Designing a minibinder against a cytidylate kinase-like protein

The binder covers a surface formed by one face of a target helix and the stretches of chain beside it, where aromatic and aliphatic side chains lie among charged ones. The target is a cytidylate kinase-like family protein from Eubacteriales, and the binder is a helical miniprotein of 75 residues.

Target sequence: MKKIITISREFGSGGHDIGMEVAKRLDIPFYDHEIVDKAVAESGFTKEFVEEHGEYSSLSSVLLGTSAPFDSYYYAEDPQDKIFKIQRRIITKFAQEGPCVIVGRCANYILEQADIDSFDVFIRANIEKRMANVSDRVDLKGDELVKFLQKRDHKRRVYYRFYTKRKWGDYHDYNMMLDSGAIGKENCINLIIKAIGE

Starting binder sequence: GDEEAIRRLGRARHRFKKKFAAAEVDRDLEGARRALAEFERAADAIPISPKHQFIKDDLIREARRDVEEFLRRSQ

Folding the sequences together gives this model.
């Protein structure tokens, strides 16, 4: 039985690679933040905005032009809120098309709000393991590398809180939380696949 | 007319929501108070006609409620 799987993760924990390999072994689509962002940029909702006004200048006026003025003015929405709504529609569409793996972008929350069942996983690892995992990709060491990793996770916490009003990494929000630093990537992959009924 | 004012209010609200989310994550009570005060000042500086004043009033009330709830939960 194949399900929709969402992956949230600490930066450098290997969660992206784990999600990609799960999707490969199950022969289902894999959607990461780059794929979602590309789909947002190519959608009819954002092409007119980008072509006319640029990313931050007038997305709300394009969207408001297609909806009732009073409701739109009442909420006084910013272009970034409109982009999130488009992301929500795109993620919901991916999930409605069939089983898949979706990484990040508050996918667990978005699917829950859409009343679409998903298996929600959070991948973490201790700071030393995450430093080792990214050390050859990031030209930083010691305390500076720690600050870099903490800053990347902080941005994820703020993003998640901003859009969901929930705490990123709270165990109540996930069906499974895995420590890839302790059990390794292969065991994380196998546990996810076994949990969803293979 | 009021279209520009509503756009400015929306941008001010967005800036507040970002600062408030960061304050919540950091458990920064004073940061939340500062973010609210900044939003209130920005909103007060944006002129809007009487027929649309309720939009500004509603946004300020919403921000105050959210910050007050956060401060209450954090005691």
């Amino acid at each position: 039985m194949k399900k929709i799987i969402t992956i949230s993760r600490e930066f450098g924990s290997g969660g992206h690679d784990i999600g990609m390999e799960v999707a490969k072994r199950l022969d289902i689509p894999f959607y990461d933040h780059e794929i979602v962002d590309k789909a947002v940029a190519e959608s009819g909702f954002t092409k007119e905005f980008v072509e006319e006004h640029g990313e931050y200048s007038s997305l709300s006026s394009v969207l408001l032009g297609t909806s009732a003025p009073f409701d739109s003015y009442y909420y006084a929405e910013d272009p970034q809120d409109k982009i999130f709504k488009i992301q929500r529609r795109i993620i919901t569409k991916f999930a409605q098309e069939g089983p898949c793996v979706i990484v990040g972008r508050c996918a667990n929350y978005i699917l829950e709000q859409a009343d679409i069942d998903s298996f929600d996983v959070f991948i973490r690892a201790n700071i030393e393991k995450r430093m080792a995992n990214v050390s050859d990709r990031v030209d930083l060491k010691g305390d500076e590398l720690v600050k870099f990793l903490q800053k990347r996770d902080h941005k994820r916490r703020v993003y998640y809180r901003f859009y969901t009003k929930r705490k990123w990494g709270d165990y109540h929000d996930y069906n499974m939380m895995l420590d890839s630093g302790a059990i390794g990537k292969e065991n994380c992959i196998n546990l996810i696949i076994k949990a969803i009924g293979e | 007319g009021d279209e520009e004012a509503i756009r400015r209010l929306g941008r001010a609200r967005h800036r507040f929501k970002k600062k408030f989310a960061a304050a919540e994550v950091d458990r920064d009570l004073e940061g939340a108070r500062r973010a609210l005060a900044e939003f209130e000042r920005a909103a007060d500086a944006i002129p809007i006609s009487p027929k649309h004043q309720f939009i500004k009033d509603d946004l300020i009330r919403e921000a105050r409620r959210d910050v007050e709830e956060f401060l209450r939960r954090s005691q």

All structures here, and all verdicts on whether an edit helps, harms or leaves binding alone, are computed rather than measured. Each round edits the template, meaning the best binder so far.

1. What happens when His14 goes to Phe and Lys17 to Arg in the binder's first helix? The variant scores above the starting design and becomes the template. Phe14 keeps the histidine's contacts with target Asp78 and Phe162 but not Gln80, and Arg17 lies against Phe162 as the lysine does. The binder shifts, parting its Arg27 from the like-charged target Lys167. That relief may help, but neither edit can be credited alone.

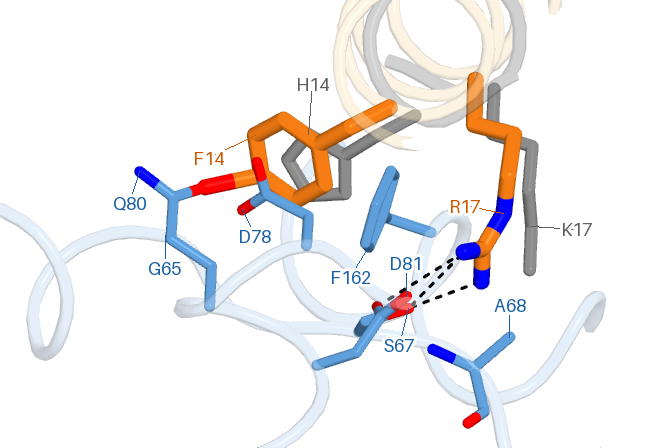
His14 to Phe and Lys17 to Arg near target Asp78, Gln80 and Phe162, with old side chains gray, new ones orange and target residues blue. The close-ups each come from a single predicted structure, whose polar contacts are dashed; some don't hold up in repeat predictions, and the text doesn't count them.

2. How does Val25 to Lys, near the end of the same helix, fare? It scores far below the template. Val25 nestles against target Arg157, Val158 and Arg161, whereas the lysine variant cannot be placed reliably on the target. A positive charge between two arginines is probably a poor substitute for a compact nonpolar group.

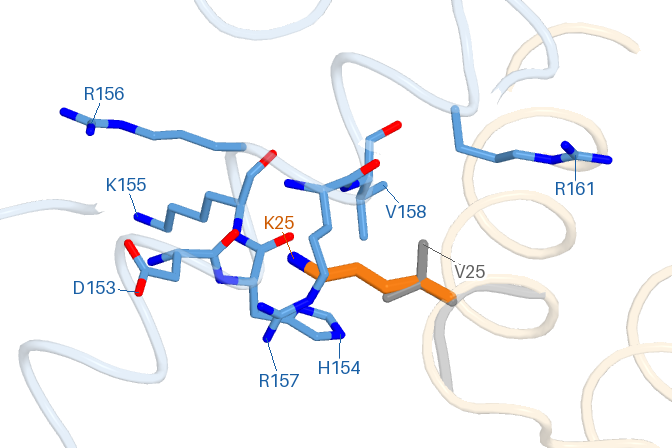
Val25 to Lys, laid onto the earlier design's pose, beside target Arg157, Val158 and Arg161.

3. What comes of Lys18 to Trp, also in the first helix? This edit scores above the template and is carried forward. The lysine touches only target Phe162, while the tryptophan also reaches Val158 and Tyr159, so its broad ring plausibly covers more nonpolar surface. As the pose adjusts, binder Glu3 and Ile6 also meet target Phe70.

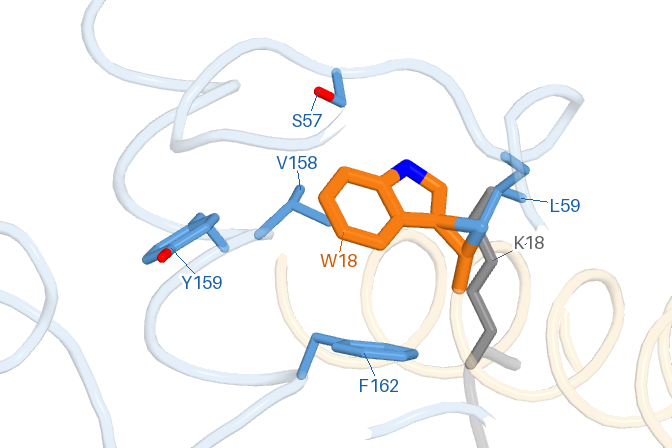
Lys18 to Trp with target Val158, Tyr159 and Phe162.

4. Where does Asp26 to Leu, at the end of the first helix, leave the design? Its score falls far below the template's. Leucine still rests against target His154 but cannot make the aspartate's hydrogen bond to it. That loss may matter, although the binder also moves and, among other changes, its Arg17 loses a salt bridge to target Asp81.

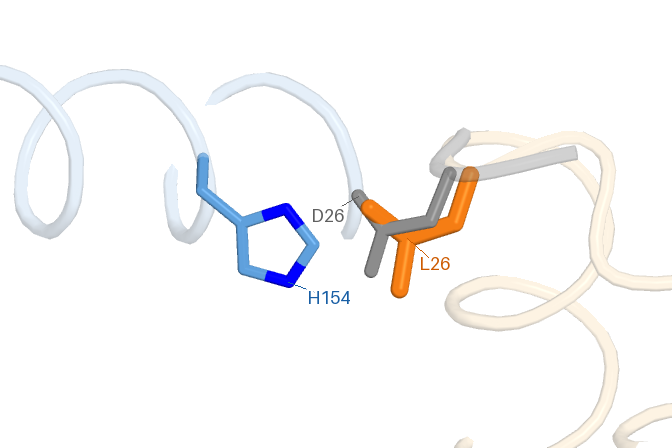
Asp26 to Leu beside target His154.

5. What is the joint effect of Leu9 to Ser, Gly10 to Gln and Phe14 to Met in the first helix? Together they score above the template, and all three are kept. Positions 9 and 10 have no lasting target contact before or after. Phe14 in the template touches target Leu59, Gln80 and Phe162, while Met14 touches only Phe162. Binder Trp18 now gains target Ser57, Gln80 and Tyr163, though the contacts with Phe70 and the salt bridge to Asp81 disappear. Flexible methionine may leave the tryptophan room to settle, but this round does not separate the edits.

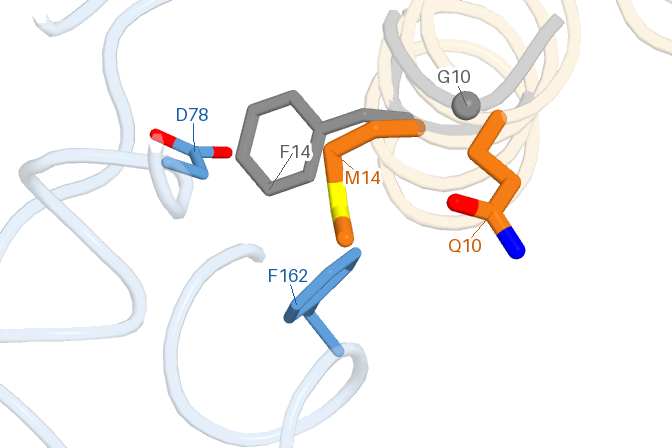
Phe14 to Met and Gly10 to Gln near target Asp78 and Phe162, with the old binder laid onto the new pose.

6. What follows from Gln10 to Gly and Met14 to Phe, along with Leu59 to Phe in the binder's third helix? The combination scores below the template. Binder positions 10 and 59 make no steady contact in either form. Phe14 adds target Asp78 and Asp81 to the contact with Phe162, and binder Glu24 gains a salt bridge to target Lys165. These gains do not explain the decline; glycine's tendency to loosen a helix is one possible cause.

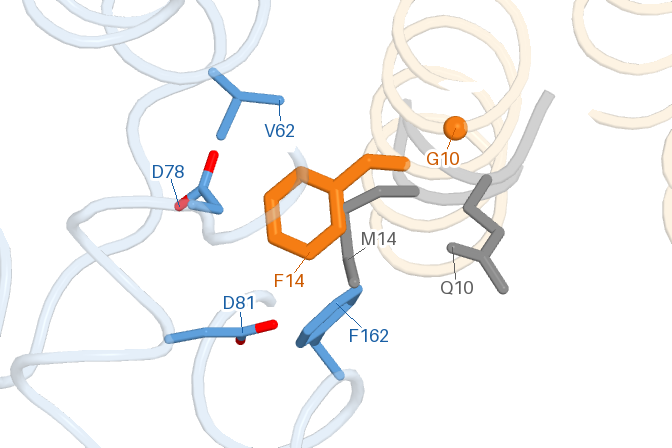
Met14 to Phe and Gln10 to Gly with target Asp78, Asp81 and Phe162.

7. How do Arg7 to Val, Arg11 to Glu and Asp26 to Glu, all in the first helix, compare with the template? They score far below it. Position 7 trades target Tyr75 for Tyr73. Arg11 grazes the target stretch from Ser72 to Asp78, whereas Glu11 only brushes Leu63. Glu26 preserves the hydrogen bond to target His154. Removing positive charge near target Glu77 and Asp78 could be costly, though no single edit can be blamed.

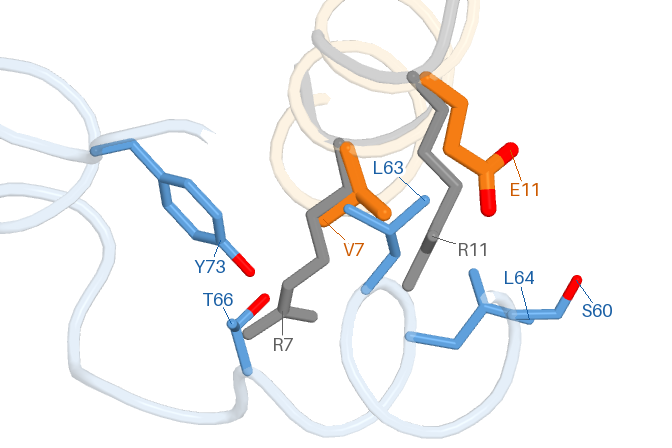
Arg11 to Glu and Arg7 to Val near target Leu63 and Tyr73, with the old binder laid onto the new pose.

8. What does Ser9 to Leu do by itself? Restoring the original residue scores below the template. The pose shifts, but neither side chain holds a target contact, so the interface offers no clear explanation. The result does suggest that Ser9 contributes to the gain in round 5.

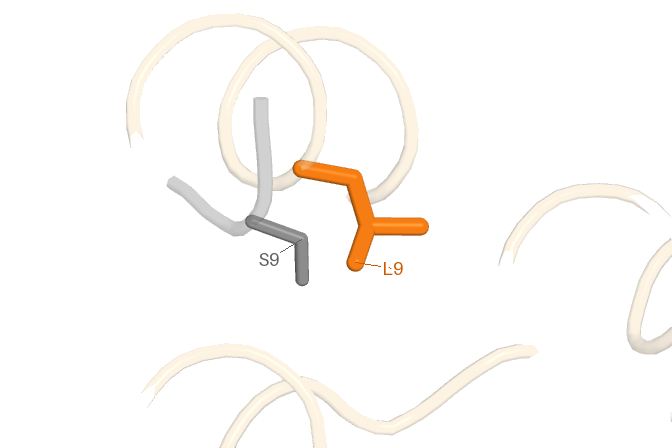
Ser9 to Leu, with no target residue close enough to be drawn.

9. And the binder's Leu59 to Phe alone? It scores about level with the template, which stays as it is. This third-helix position does not engage the target with either side chain. The decline in round 6 therefore more likely involves the edits at positions 10 and 14.

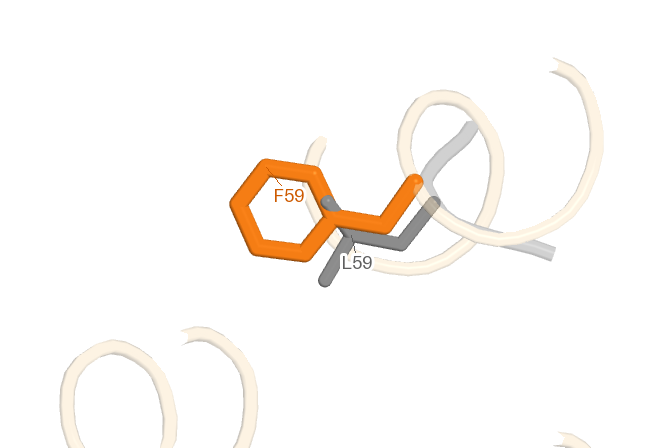
Binder Leu59 to Phe, with no target residue near enough to show.

10. How does the design respond to Ala22 to Pro in the first helix? It scores far below the template. Ala22 sits against target Val158, and with proline no dependable binding arrangement emerges. Proline lacks the backbone amide hydrogen that a helix needs, so it probably distorts this contact segment.

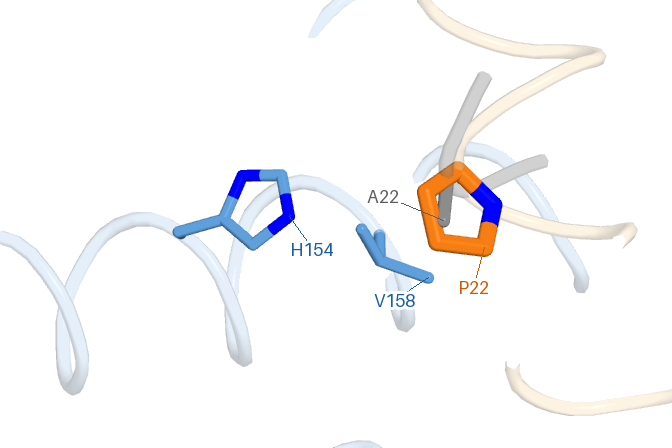
Ala22 to Pro beside target His154 and Val158.

11. What if Ser9 to Leu is paired with Met14 to Phe? The pair scores far below the template, a larger drop than for Ser9 to Leu alone. Position 9 still lacks a steady contact. Phe14 reaches target Leu59 and Asp78 as well as Phe162, but binder Trp18 loses target Gln80 and Tyr163. The rigid ring may compete with the tryptophan for space here, although Trp18 keeps those contacts beside Phe14 in round 6.

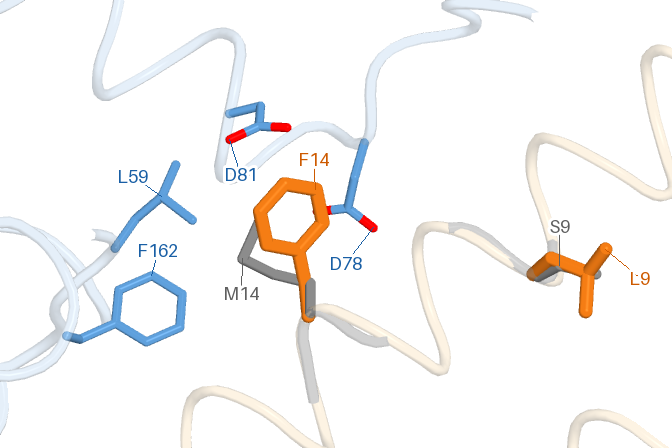
Met14 to Phe and Ser9 to Leu near target Leu59, Asp78 and Phe162, with the old binder laid onto the new pose.

12. What is the result of Arg17 to Phe? The score lands far below the template's. Arg17 leans on target Phe162 while lying near the like-charged Lys165. Phenylalanine would remove that repulsion, yet the variant has no convincing docked position. A long, flexible, charged side chain may suit this site better than a rigid nonpolar ring.

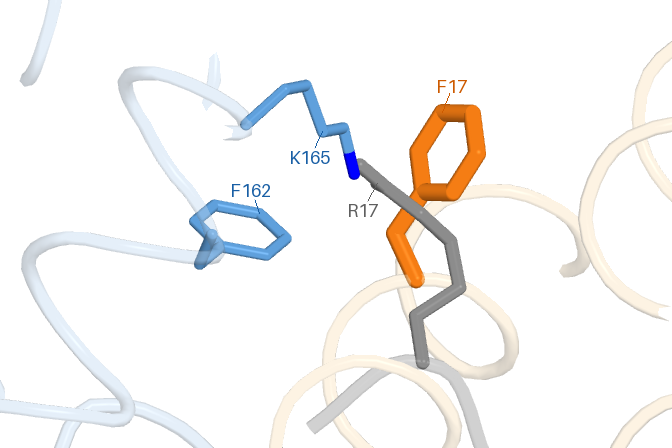
Arg17 to Phe with target Phe162 and Lys165.

13. How do Met14 to Ser and Val25 to Gln perform together? They score far below the template, and the binder's placement becomes uncertain. In the template, Met14 touches target Phe162, and Val25 meets Arg157, Val158 and Arg161. Both edits replace nonpolar contacts with polar groups. The outcome fits the preference for valine suggested by round 2, but the serine could share the blame.

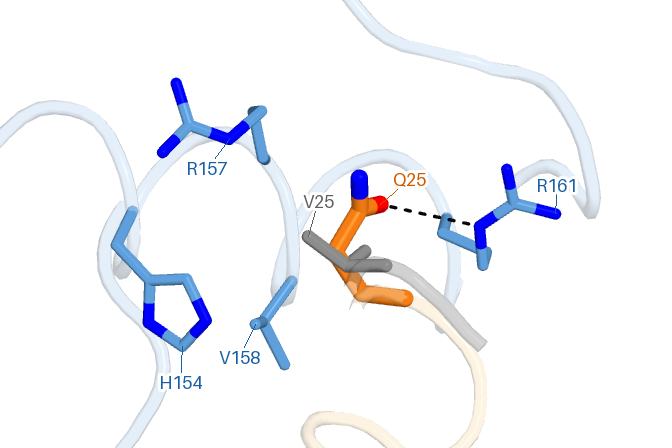
Val25 to Gln among target His154, Arg157, Val158 and Arg161.

14. What about Arg7 to Met, Ala21 to Asp and Asp26 to Ser, along the first helix? This set scores far below the template and yields no trustworthy pose. The original residues contact target Tyr75, the Arg161 and Phe162 pair, and His154, respectively. Aspartate may be too large and polar for the alanine's place, and serine may not reach the histidine, but the effects cannot be separated.

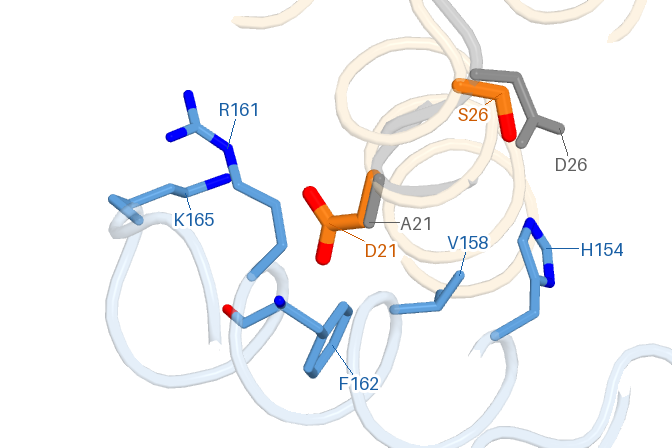
Ala21 to Asp and Asp26 to Ser, laid onto the earlier design's pose, near target His154, Arg161 and Phe162.

15. Where do Arg7 to Lys, Arg17 to Ile and Asp26 to Glu place the design? Far below the template in score, with no reliable model of the complex. The replaced residues meet target Tyr75, Phe162 and His154, respectively. Two edits conserve charge, leaving the nonpolar residue at 17 a natural suspect, as in round 12. However, Glu26 also appears in the low-scoring variant of round 7.

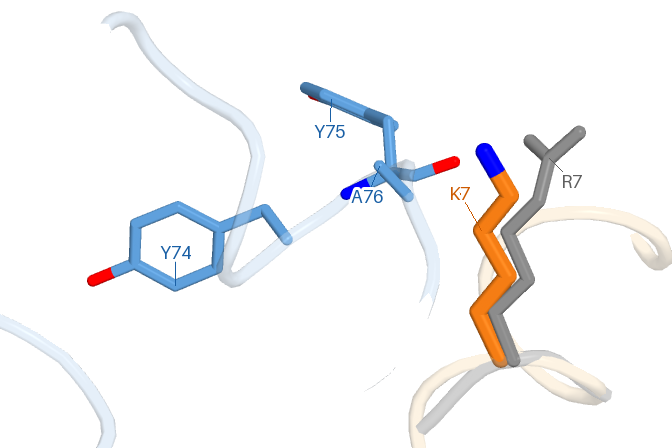
Arg7 to Lys, laid onto the earlier design's pose, beside target Tyr74, Tyr75 and Ala76.

16. What does Ala21 to Lys bring? The variant scores far below the template and finds no well-defined seat on the target. The alanine's methyl group fits against target Arg161 and Phe162. Lysine probably crowds that space while bringing positive charge close to the arginine.

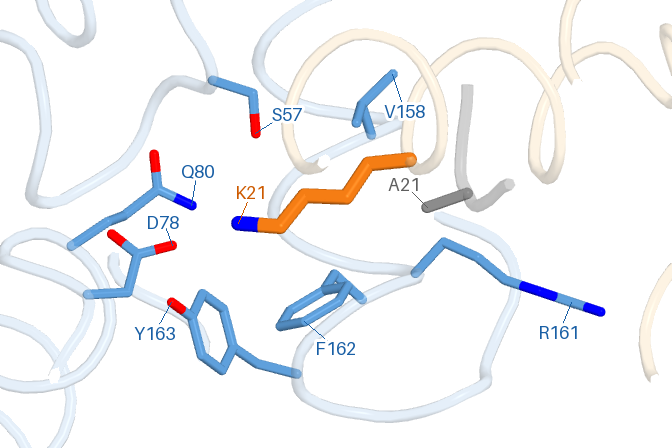
Ala21 to Lys with target Val158, Arg161 and Phe162.

17. How do Arg7 to Ile and Ala22 to Leu turn out? They score below the template. Position 7 moves from target Tyr75 to Ala76, and Leu22 retains the contact with Val158. Binder Trp18 gains target Ser61, but binder Asp26 loses its packing against His154. The bulkier leucine may nudge the end of the helix away, though its effect is not isolated.

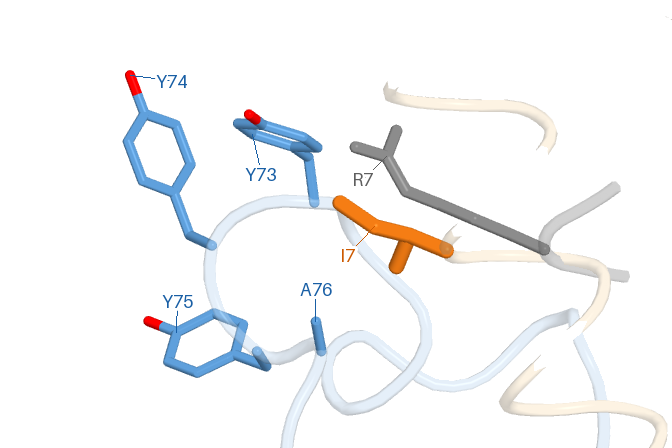
Arg7 to Ile near target Tyr73, Tyr74, Tyr75 and Ala76.

The best design overall is the template from round 5, which scores far above the start and has a confidently predicted interface. Relative to the start, it carries Leu9 to Ser, Gly10 to Gln, His14 to Met, Lys17 to Arg and Lys18 to Trp.

Final binder sequence: GDEEAIRRSQRARMRFRWKFAAAEVDRDLEGARRALAEFERAADAIPISPKHQFIKDDLIREARRDVEEFLRRSQ

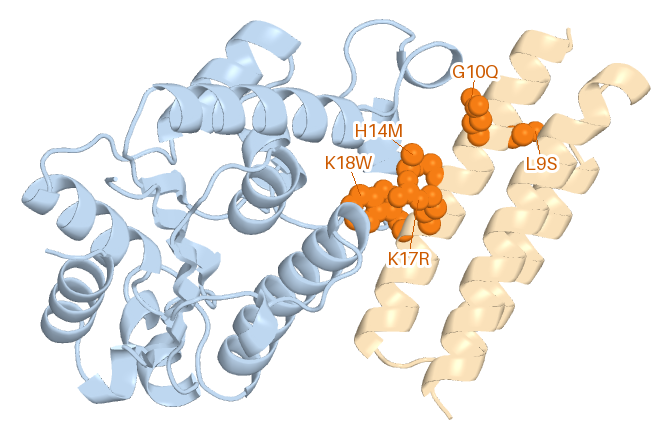
The whole final complex, with the target pale blue, the binder pale orange and side chains that differ from the start as orange spheres.

The predictions favor a binder whose first helix lies along the target helix running through His154 to Tyr163. At its center they favor a large aromatic residue, Trp18, which spans target Val158, Tyr159, Phe162 and Tyr163 and reaches Ser57 and Gln80. Beside it, flexible Met14 and long, positive Arg17 rest on target Phe162. Further along, the preferred binder residues are small alanines at 21 and 22, a compact nonpolar valine at 25, and an aspartate at 26 that hydrogen-bonds to target His154. Binder Glu24 forms a salt bridge with target Arg161 and binder Arg7 touches Tyr75, though neither is tested alone. Ser9, and possibly Gln10, help without steady contact.

The predictions disfavor lysine at binder positions 21 and 25 near the target's arginines, proline at 22, leucine at 9 or 26, nonpolar replacements at 17, and probably phenylalanine at 14 once Trp18 is present.